Nanobody binding to a PqqD family protein from Sulfolobales

A helical tyrosine stands out in the binding site of the target, a PqqD family protein from Sulfolobales: all three binding loops (CDRs) of the starting nanobody touch it. The structures and effects described here are model-based predictions, and none has been tested experimentally.

Target sequence: MNFEDVKDKKPKKIGELIDRSEESDNYIVKVAEDKVYELAPIAYYIWAMCDGNRSVDEIVNELSKEANLDISQVRDPVVMVLDELEKASLITF

Starting nanobody: EVQLLESGGGEVQPGGSLRLSCAASGFSYKLSLMSWYRQAPGKQREWVSEIRDETDISYAESVKGRFTISRDNAKNTLYLQMSSLRAEDTAVYYCAKLDLSFTGPSERHWGQGTLVTVKP

Residues are numbered sequentially along each chain, without an antibody numbering scheme. The tyrosine is target Y45, and its helical neighbours P41, I42, Y44, A48 and M49 offer a largely nonpolar surface. The target's charged residues at the site include K13, R20, D25, R54 and E66. Each round edits the running best binder, which at first is the starting nanobody.

Round 1. The edits are D53H in CDR2 and L98E in CDR3. Binder D53 forms a salt bridge with target R54, and L98 rests against target P41. Carrying both, the binder is predicted to attach far less firmly. No reliable binding arrangement emerges, so there are no new contacts to interpret, and this round cannot separate the two edits.

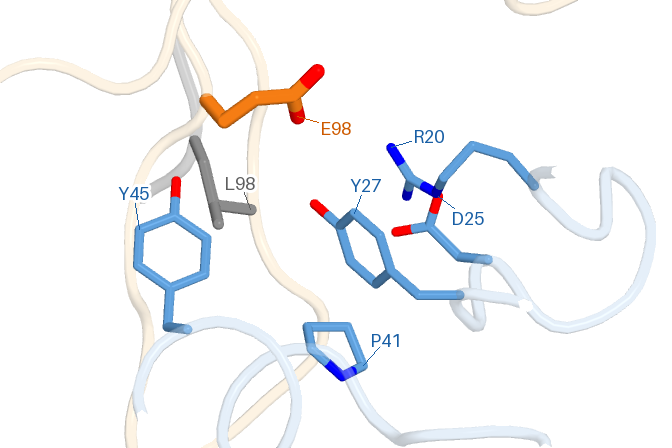
L98E beside target R20, D25, Y27, P41 and Y45, with the old side chain gray, the new one orange and target residues blue. Dashes in these pictures mark polar contacts in a single prediction; the text follows the consensus of the predictions, so the two can differ.

Round 2. D53H is made alone, replacing the salt bridge partner of target R54. The variant's predicted affinity stays about level with the running best, and the edit is not kept. The histidine only grazes R54, which suggests that this version of the binder depends little on the bridge.

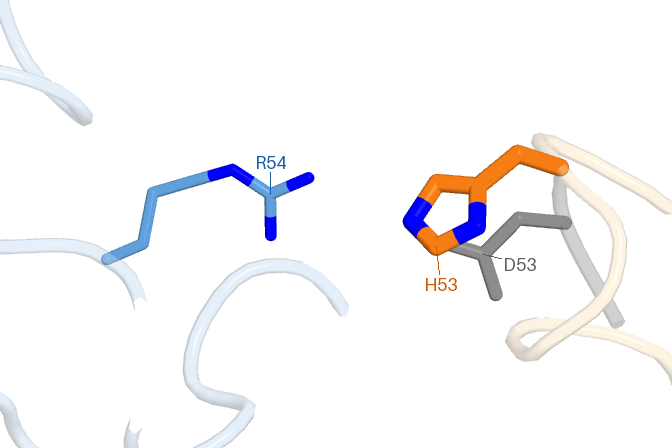
D53H beside target R54.

Round 3. L98E is made alone, replacing the leucine that lies on target P41. In the model, this binder greatly underperforms the running best and cannot be placed on the target with confidence. Trading a nonpolar contact for a charge is probably costly in these surroundings, and this edit is enough to account for round 1.

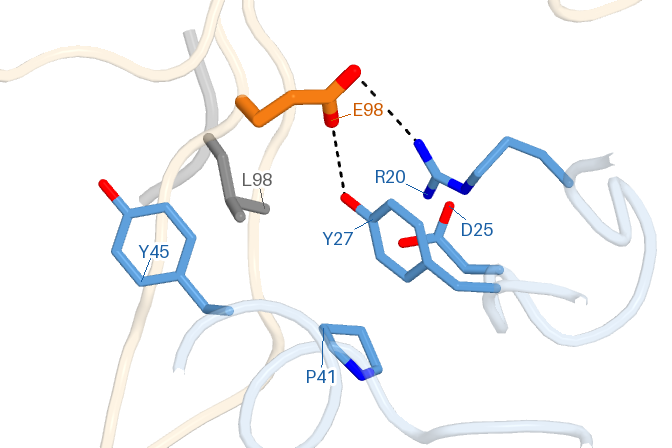
L98E among target R20, D25, Y27, P41 and Y45.

Round 4. L100P and E107R both change CDR3. L100 touches target I42, Y45 and E66, while E107 has no lasting contact. Predicted affinity goes down. The proline keeps Y45 and E66 but exchanges I42 for target L63. Hydrogen bonds from the binder's L31 backbone to target Y45 and from binder E50 to target Y27 disappear, which may explain the drop.

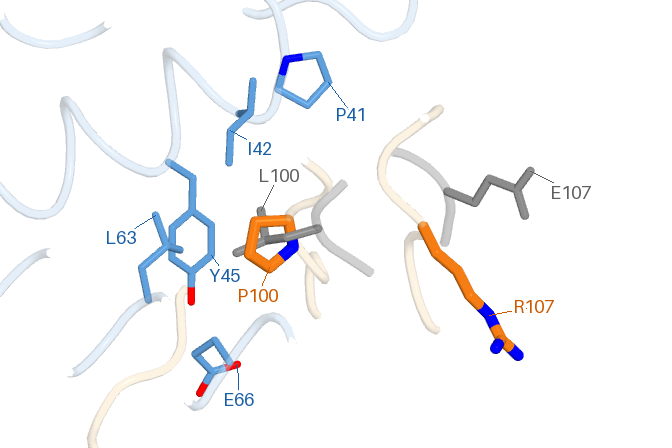
L100P and E107R with target P41, I42, Y45, L63 and E66.

Round 5. I57T changes a CDR2 residue that makes no regular contact with the target. If it is introduced, binding is expected to weaken. The threonine finds no partner either, but binder E50 lets go of target Y27 and binder R52 leaves target Y45. The effect is probably indirect, through the way CDR2 sits.

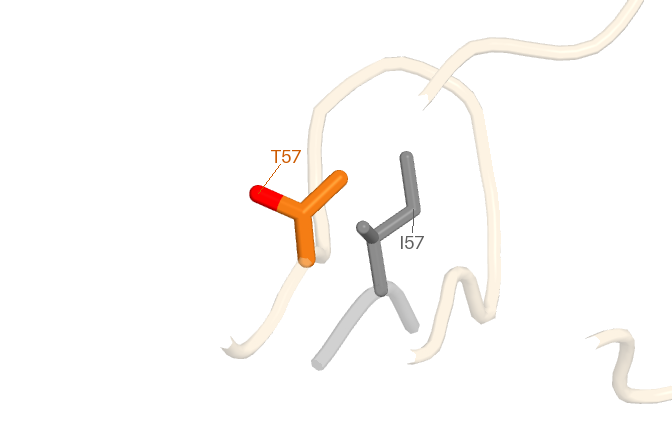
I57T, with no target residue near enough to draw.

Round 6. E54D shortens an acidic CDR2 side chain that has no stable partner on the target. Carrying it, the binder is predicted to attach with about equal firmness, so the starting design remains the running best. The aspartate also stays free, and neighbouring D53 loses its bridge to target R54, again at little apparent cost.

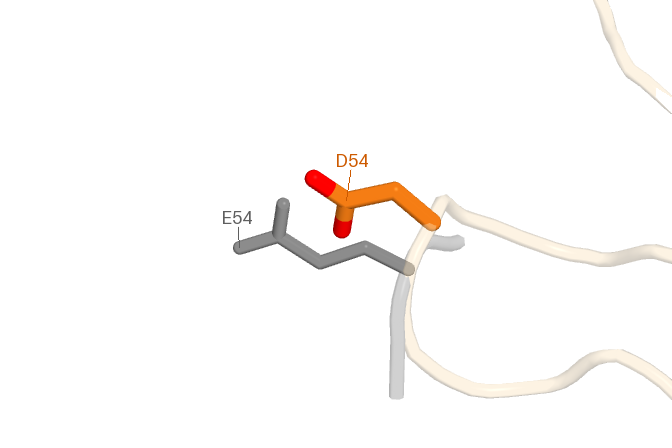
E54D, with no target residue within drawing range.

Round 7. D56Q in CDR2 is paired with L98E. D56 hydrogen-bonds to target Y44, and L98 sits on target P41. The variant's predicted affinity rises above the running best, and both edits are carried forward. E98 forms a salt bridge with target R20, Q56 brushes target Y44 and A48, and the binder's framework W47 gains target I18 and D19. Since L98E alone is harmful, its effect depends on position 56. Perhaps removing one acid lets the binder settle where the new acid can reach R20, although D56Q is not tested alone.

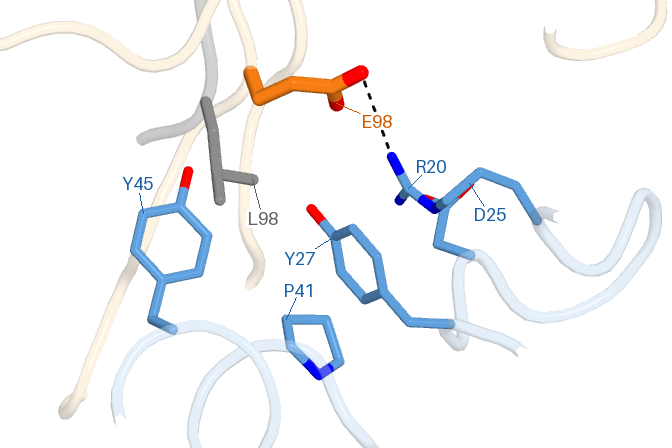
L98E with target R20, D25, Y27, P41 and Y45.

Round 8. R52F replaces a CDR2 arginine that now lies against target Y45 and bridges to target E66. This binder outperforms the running best in modelled binding and takes its place. The phenylalanine covers target Y45, A48 and M49, while binder L31 regains its backbone hydrogen bond to Y45 and binder L33 returns to target Y44. An aromatic ring probably suits this nonpolar patch well enough to outweigh the lost salt bridge.

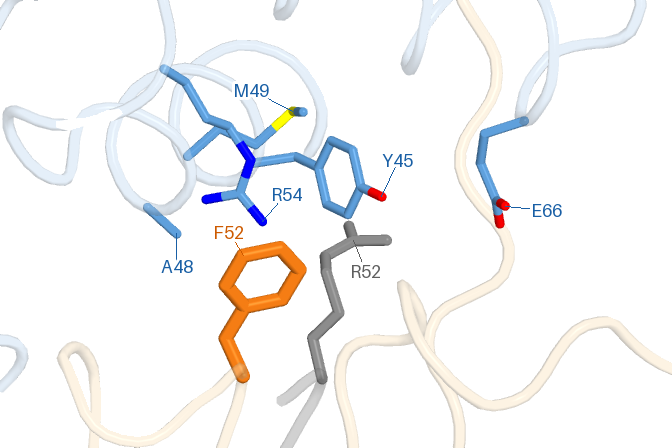
R52F with target Y45, A48, M49, R54 and E66.

Round 9. E54D is applied to the new running best, where E54 still has no lasting target contact. Predicted affinity is sharply down. The aspartate makes none either, but adjacent binder T55 loses its hydrogen bonds to target K13 and its contact with target D51. The contrast with round 6 suggests that the loop now has an anchor that a small change next door can disturb.

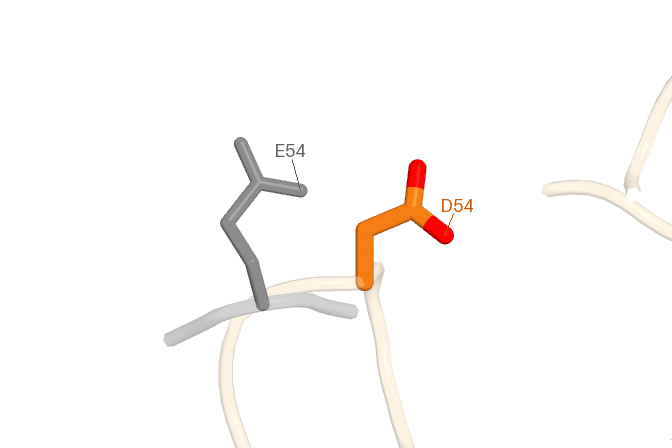
E54D, with the old binder laid onto the new pose and no target residue close enough to draw.

Round 10. D53H replaces an aspartate that now bridges to target R54 while lying near the like charge of target D51. With this edit, binding is expected to weaken greatly. The histidine touches and hydrogen-bonds to R54, but binder T55 loses its bonds to target K13. Any relief from charge repulsion seems too small to repay the loss of the bridge and that anchor.

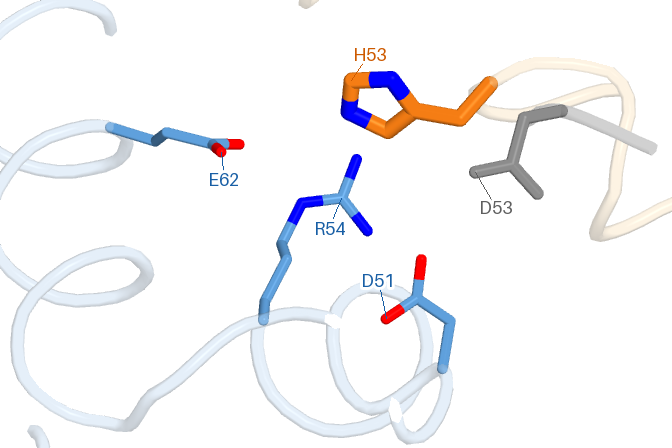
D53H with target D51, R54 and E62.

Round 11. L31F in CDR1 accompanies D53H. L31 touches target E62 and makes a backbone hydrogen bond to target Y45, and D53 pairs with target R54. Carrying both edits, the binder is predicted to hold much less firmly. F31 keeps the backbone bond but loses E62, H53 hydrogen-bonds to R54, and binder T55 again releases target K13. D53H could explain the result without any help from L31F.

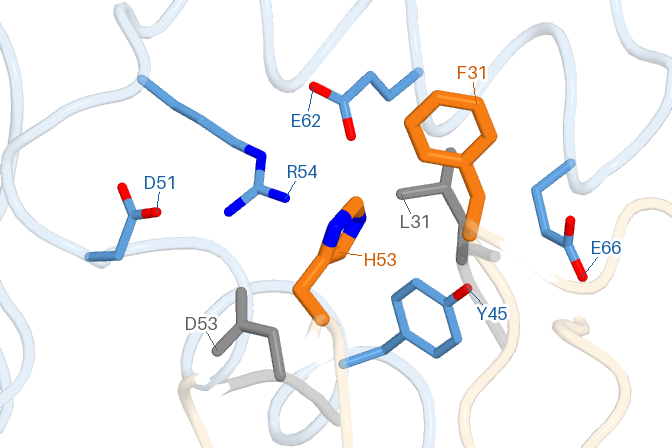
L31F and D53H with target Y45, D51, R54, E62 and E66.

Round 12. L100P and E107R are applied to the current running best, in which L100 touches target I42 and Y45 and E107 has no regular partner. The variant's computed affinity climbs above the running best, and both edits are kept. P100 holds I42 and Y45 and adds target P41, while binder F102 gains target V78. R107 remains unengaged. Proline restricts the backbone and may fit the loop's present seating better than that of round 4, though neither edit is isolated.

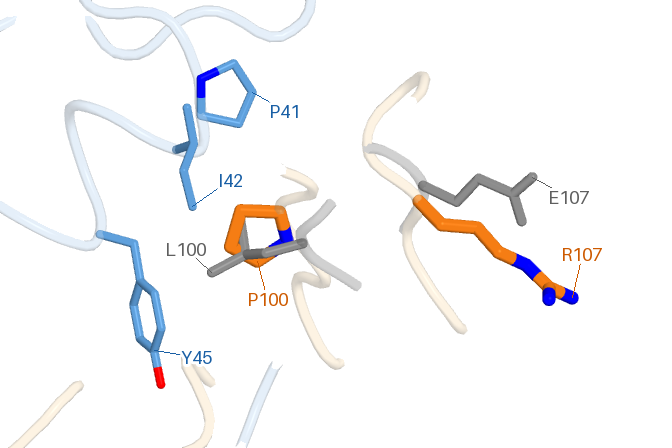
L100P and E107R with target P41, I42 and Y45.

Round 13. S28T and L31F both change CDR1. S28 skims target E66, and L31 touches target E62 and E66 while its backbone bonds to target Y45. This binder is predicted to underperform the running best. T28 still only skims E66, and F31 keeps Y45 and E62 but loses E66. Binder F102 also leaves target L63. The ring may fit less well than leucine, but S28T could contribute.

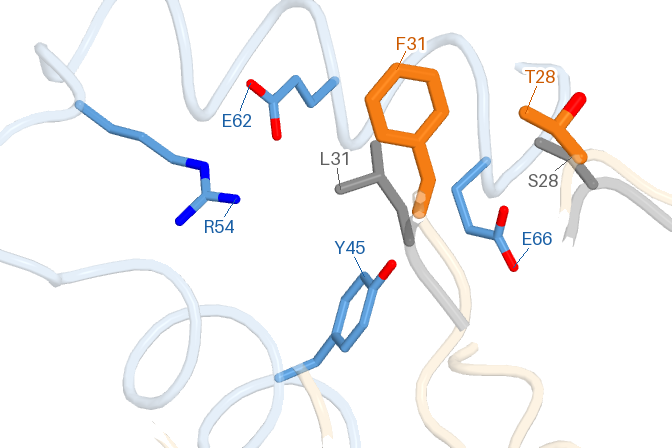
L31F and S28T with target Y45, R54, E62 and E66.

Round 14. L33I in CDR1 is combined with D53P. L33 lies against target Y44 and Y45, and D53 bridges to target R54. Predicted affinity falls steeply. The binder shifts on the target: I33 swaps Y44 for target A48, P53 hardly reaches R54, and binder F52 slides off target Y45 and M49. Either the differently branched isoleucine or the rigid, uncharged proline could drive the move.

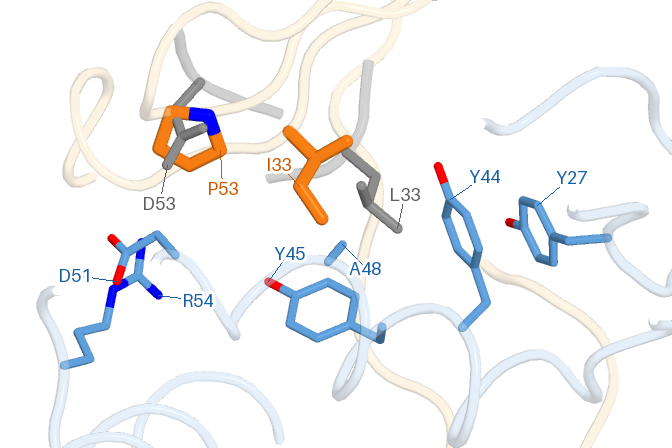
L33I and D53P with target Y27, Y44, Y45, A48, D51 and R54.

Round 15. S28T comes with the reversal F52R. S28 lightly touches target E66, and F52 covers target Y45, A48 and M49. If both are introduced, binding is expected to become far weaker. T28 has no lasting contact, and R52 keeps only Y45 of that patch while approaching the positive charge of target R54. Lost packing and repulsion are plausible causes.

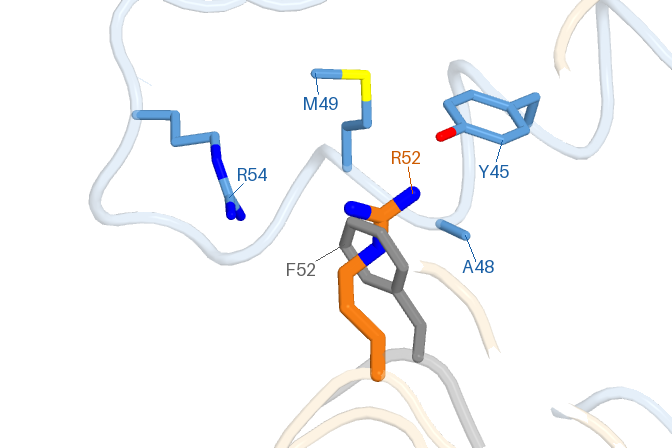
F52R with target Y45, A48, M49 and R54.

Round 16. The edits are Q56W and P100M. Q56 lies against target K13, W47 and A48 and hydrogen-bonds to target Y44, while P100 sits on target P41, I42 and Y45. Carrying the pair, the binder is predicted to attach far less firmly. The model gives no dependable complex, so contacts cannot explain the result. Tryptophan may be too bulky, or methionine may loosen CDR3.

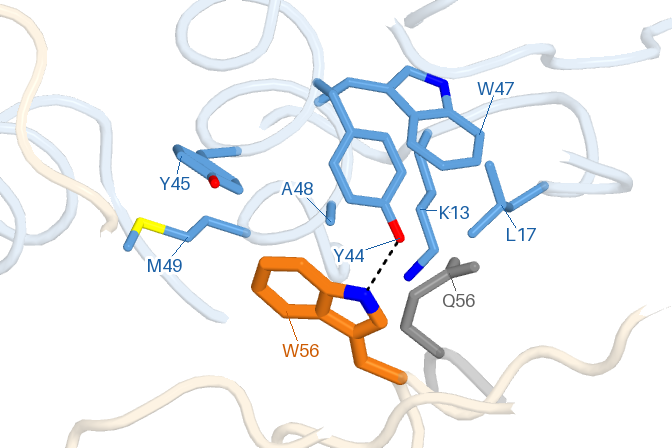
Q56W with target K13, L17, Y44, Y45, W47, A48 and M49.

Round 17. F52R is made alone, replacing the ring on target Y45, A48 and M49. The variant's predicted affinity sinks far below the running best. The arginine keeps none of that packing and lies near target R54. Hydrogen bonds from binder L31 to target Y45 and from binder T55 to target K13 also go. Together with round 8, this points to a preference for a nonpolar ring here.

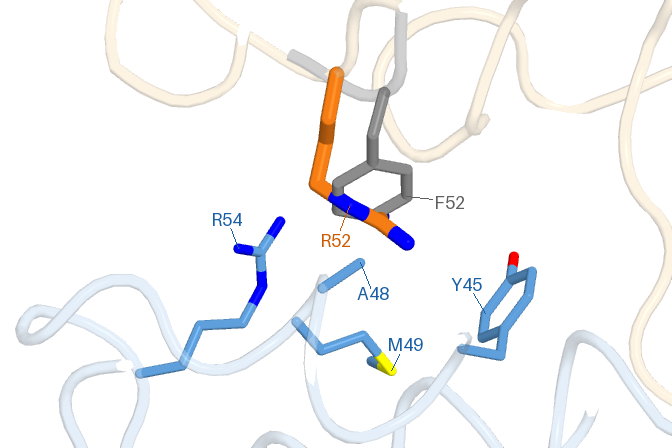
F52R beside target Y45, A48, M49 and R54.

Round 18. D53H is applied to the present running best, where D53 still pairs with target R54 close to target D51. In the model, this binder falls well short of the running best. H53 hydrogen-bonds to target R54 and E62, but binder T55 loses its bonds to target K13, and binder L31 its bond to target Y45. As in round 10, a mostly neutral histidine seems unable to hold this loop arrangement.

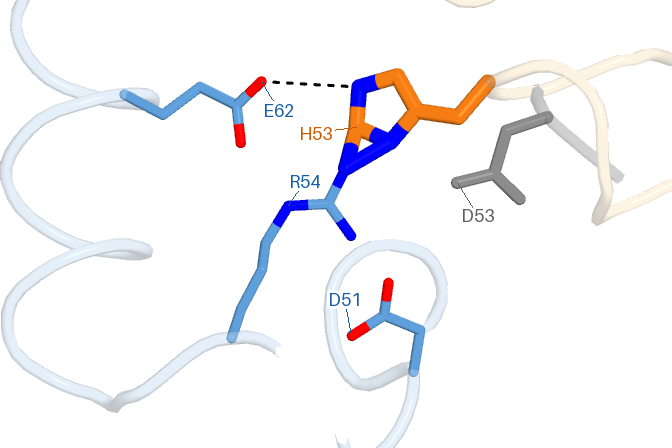
D53H beside target D51, R54 and E62.

Round 19. S28T is paired with R108P in CDR3. S28 grazes target E66, and R108 forms a salt bridge with target D25 near the like charge of target R20. Predicted affinity is down. T28 behaves much like the serine, P108 makes no stable contact, and binder F52 and P100 lose target Y45 and P41 respectively. The missing bridge or an altered loop shape may be responsible, although R108P is not tested alone.

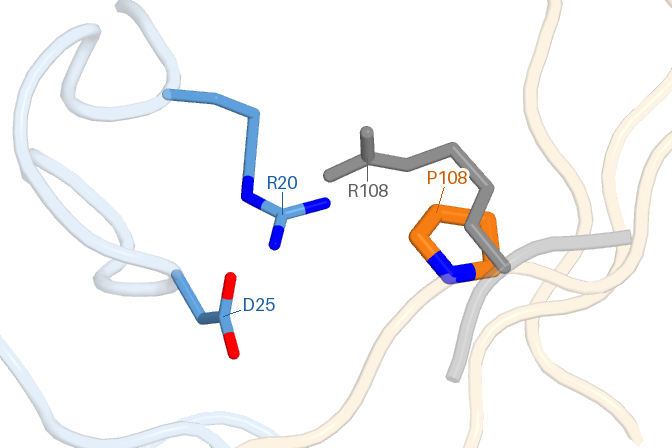
R108P with target R20 and D25.

The best design overall comes from round 12. It carries R52F, D56Q, L98E, L100P and E107R, has a confidently modelled interface, and is predicted to bind far better than the starting nanobody.

Final nanobody: EVQLLESGGGEVQPGGSLRLSCAASGFSYKLSLMSWYRQAPGKQREWVSEIFDETQISYAESVKGRFTISRDNAKNTLYLQMSSLRAEDTAVYYCAKEDPSFTGPSRRHWGQGTLVTVKP

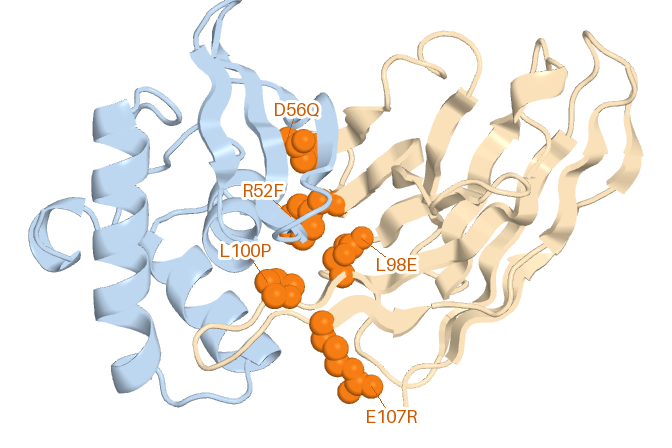
The final complex, with the target pale blue, the binder pale orange and the side chains that differ from the start as orange spheres.

Against this target, the predictions favor nonpolar side chains around Y45. The clearest case is phenylalanine at binder position 52, covering target Y45, A48 and M49. Binder L31 and L33 also meet Y45, P100 spans target P41, I42 and Y45, and F102, which is never edited, lies among target I42, L63, L69, V74, P77 and V78.

Around that core, they favor complementary polar partners: aspartate at binder 53 for target R54, threonine at 55 for target K13, and probably arginine at 108 for target D25. Glutamate at 98 pairs with target R20, but is favored only in the company of glutamine at 56, which ends up hydrogen-bonded to target Y44. The binder's framework Y37 and W47 also engage R20.

The predictions argue against arginine at binder 52, threonine at 57, and changes at 53 or 54 once T55 is anchored to target K13. Large rings at 31 and 56 and proline at 53 and 108 are also suspect, though they appear only in paired edits. These preferences depend on context: D53H and E54D go from neutral to very damaging as the interface develops, while L100P with E107R goes from a predicted loss to a predicted gain.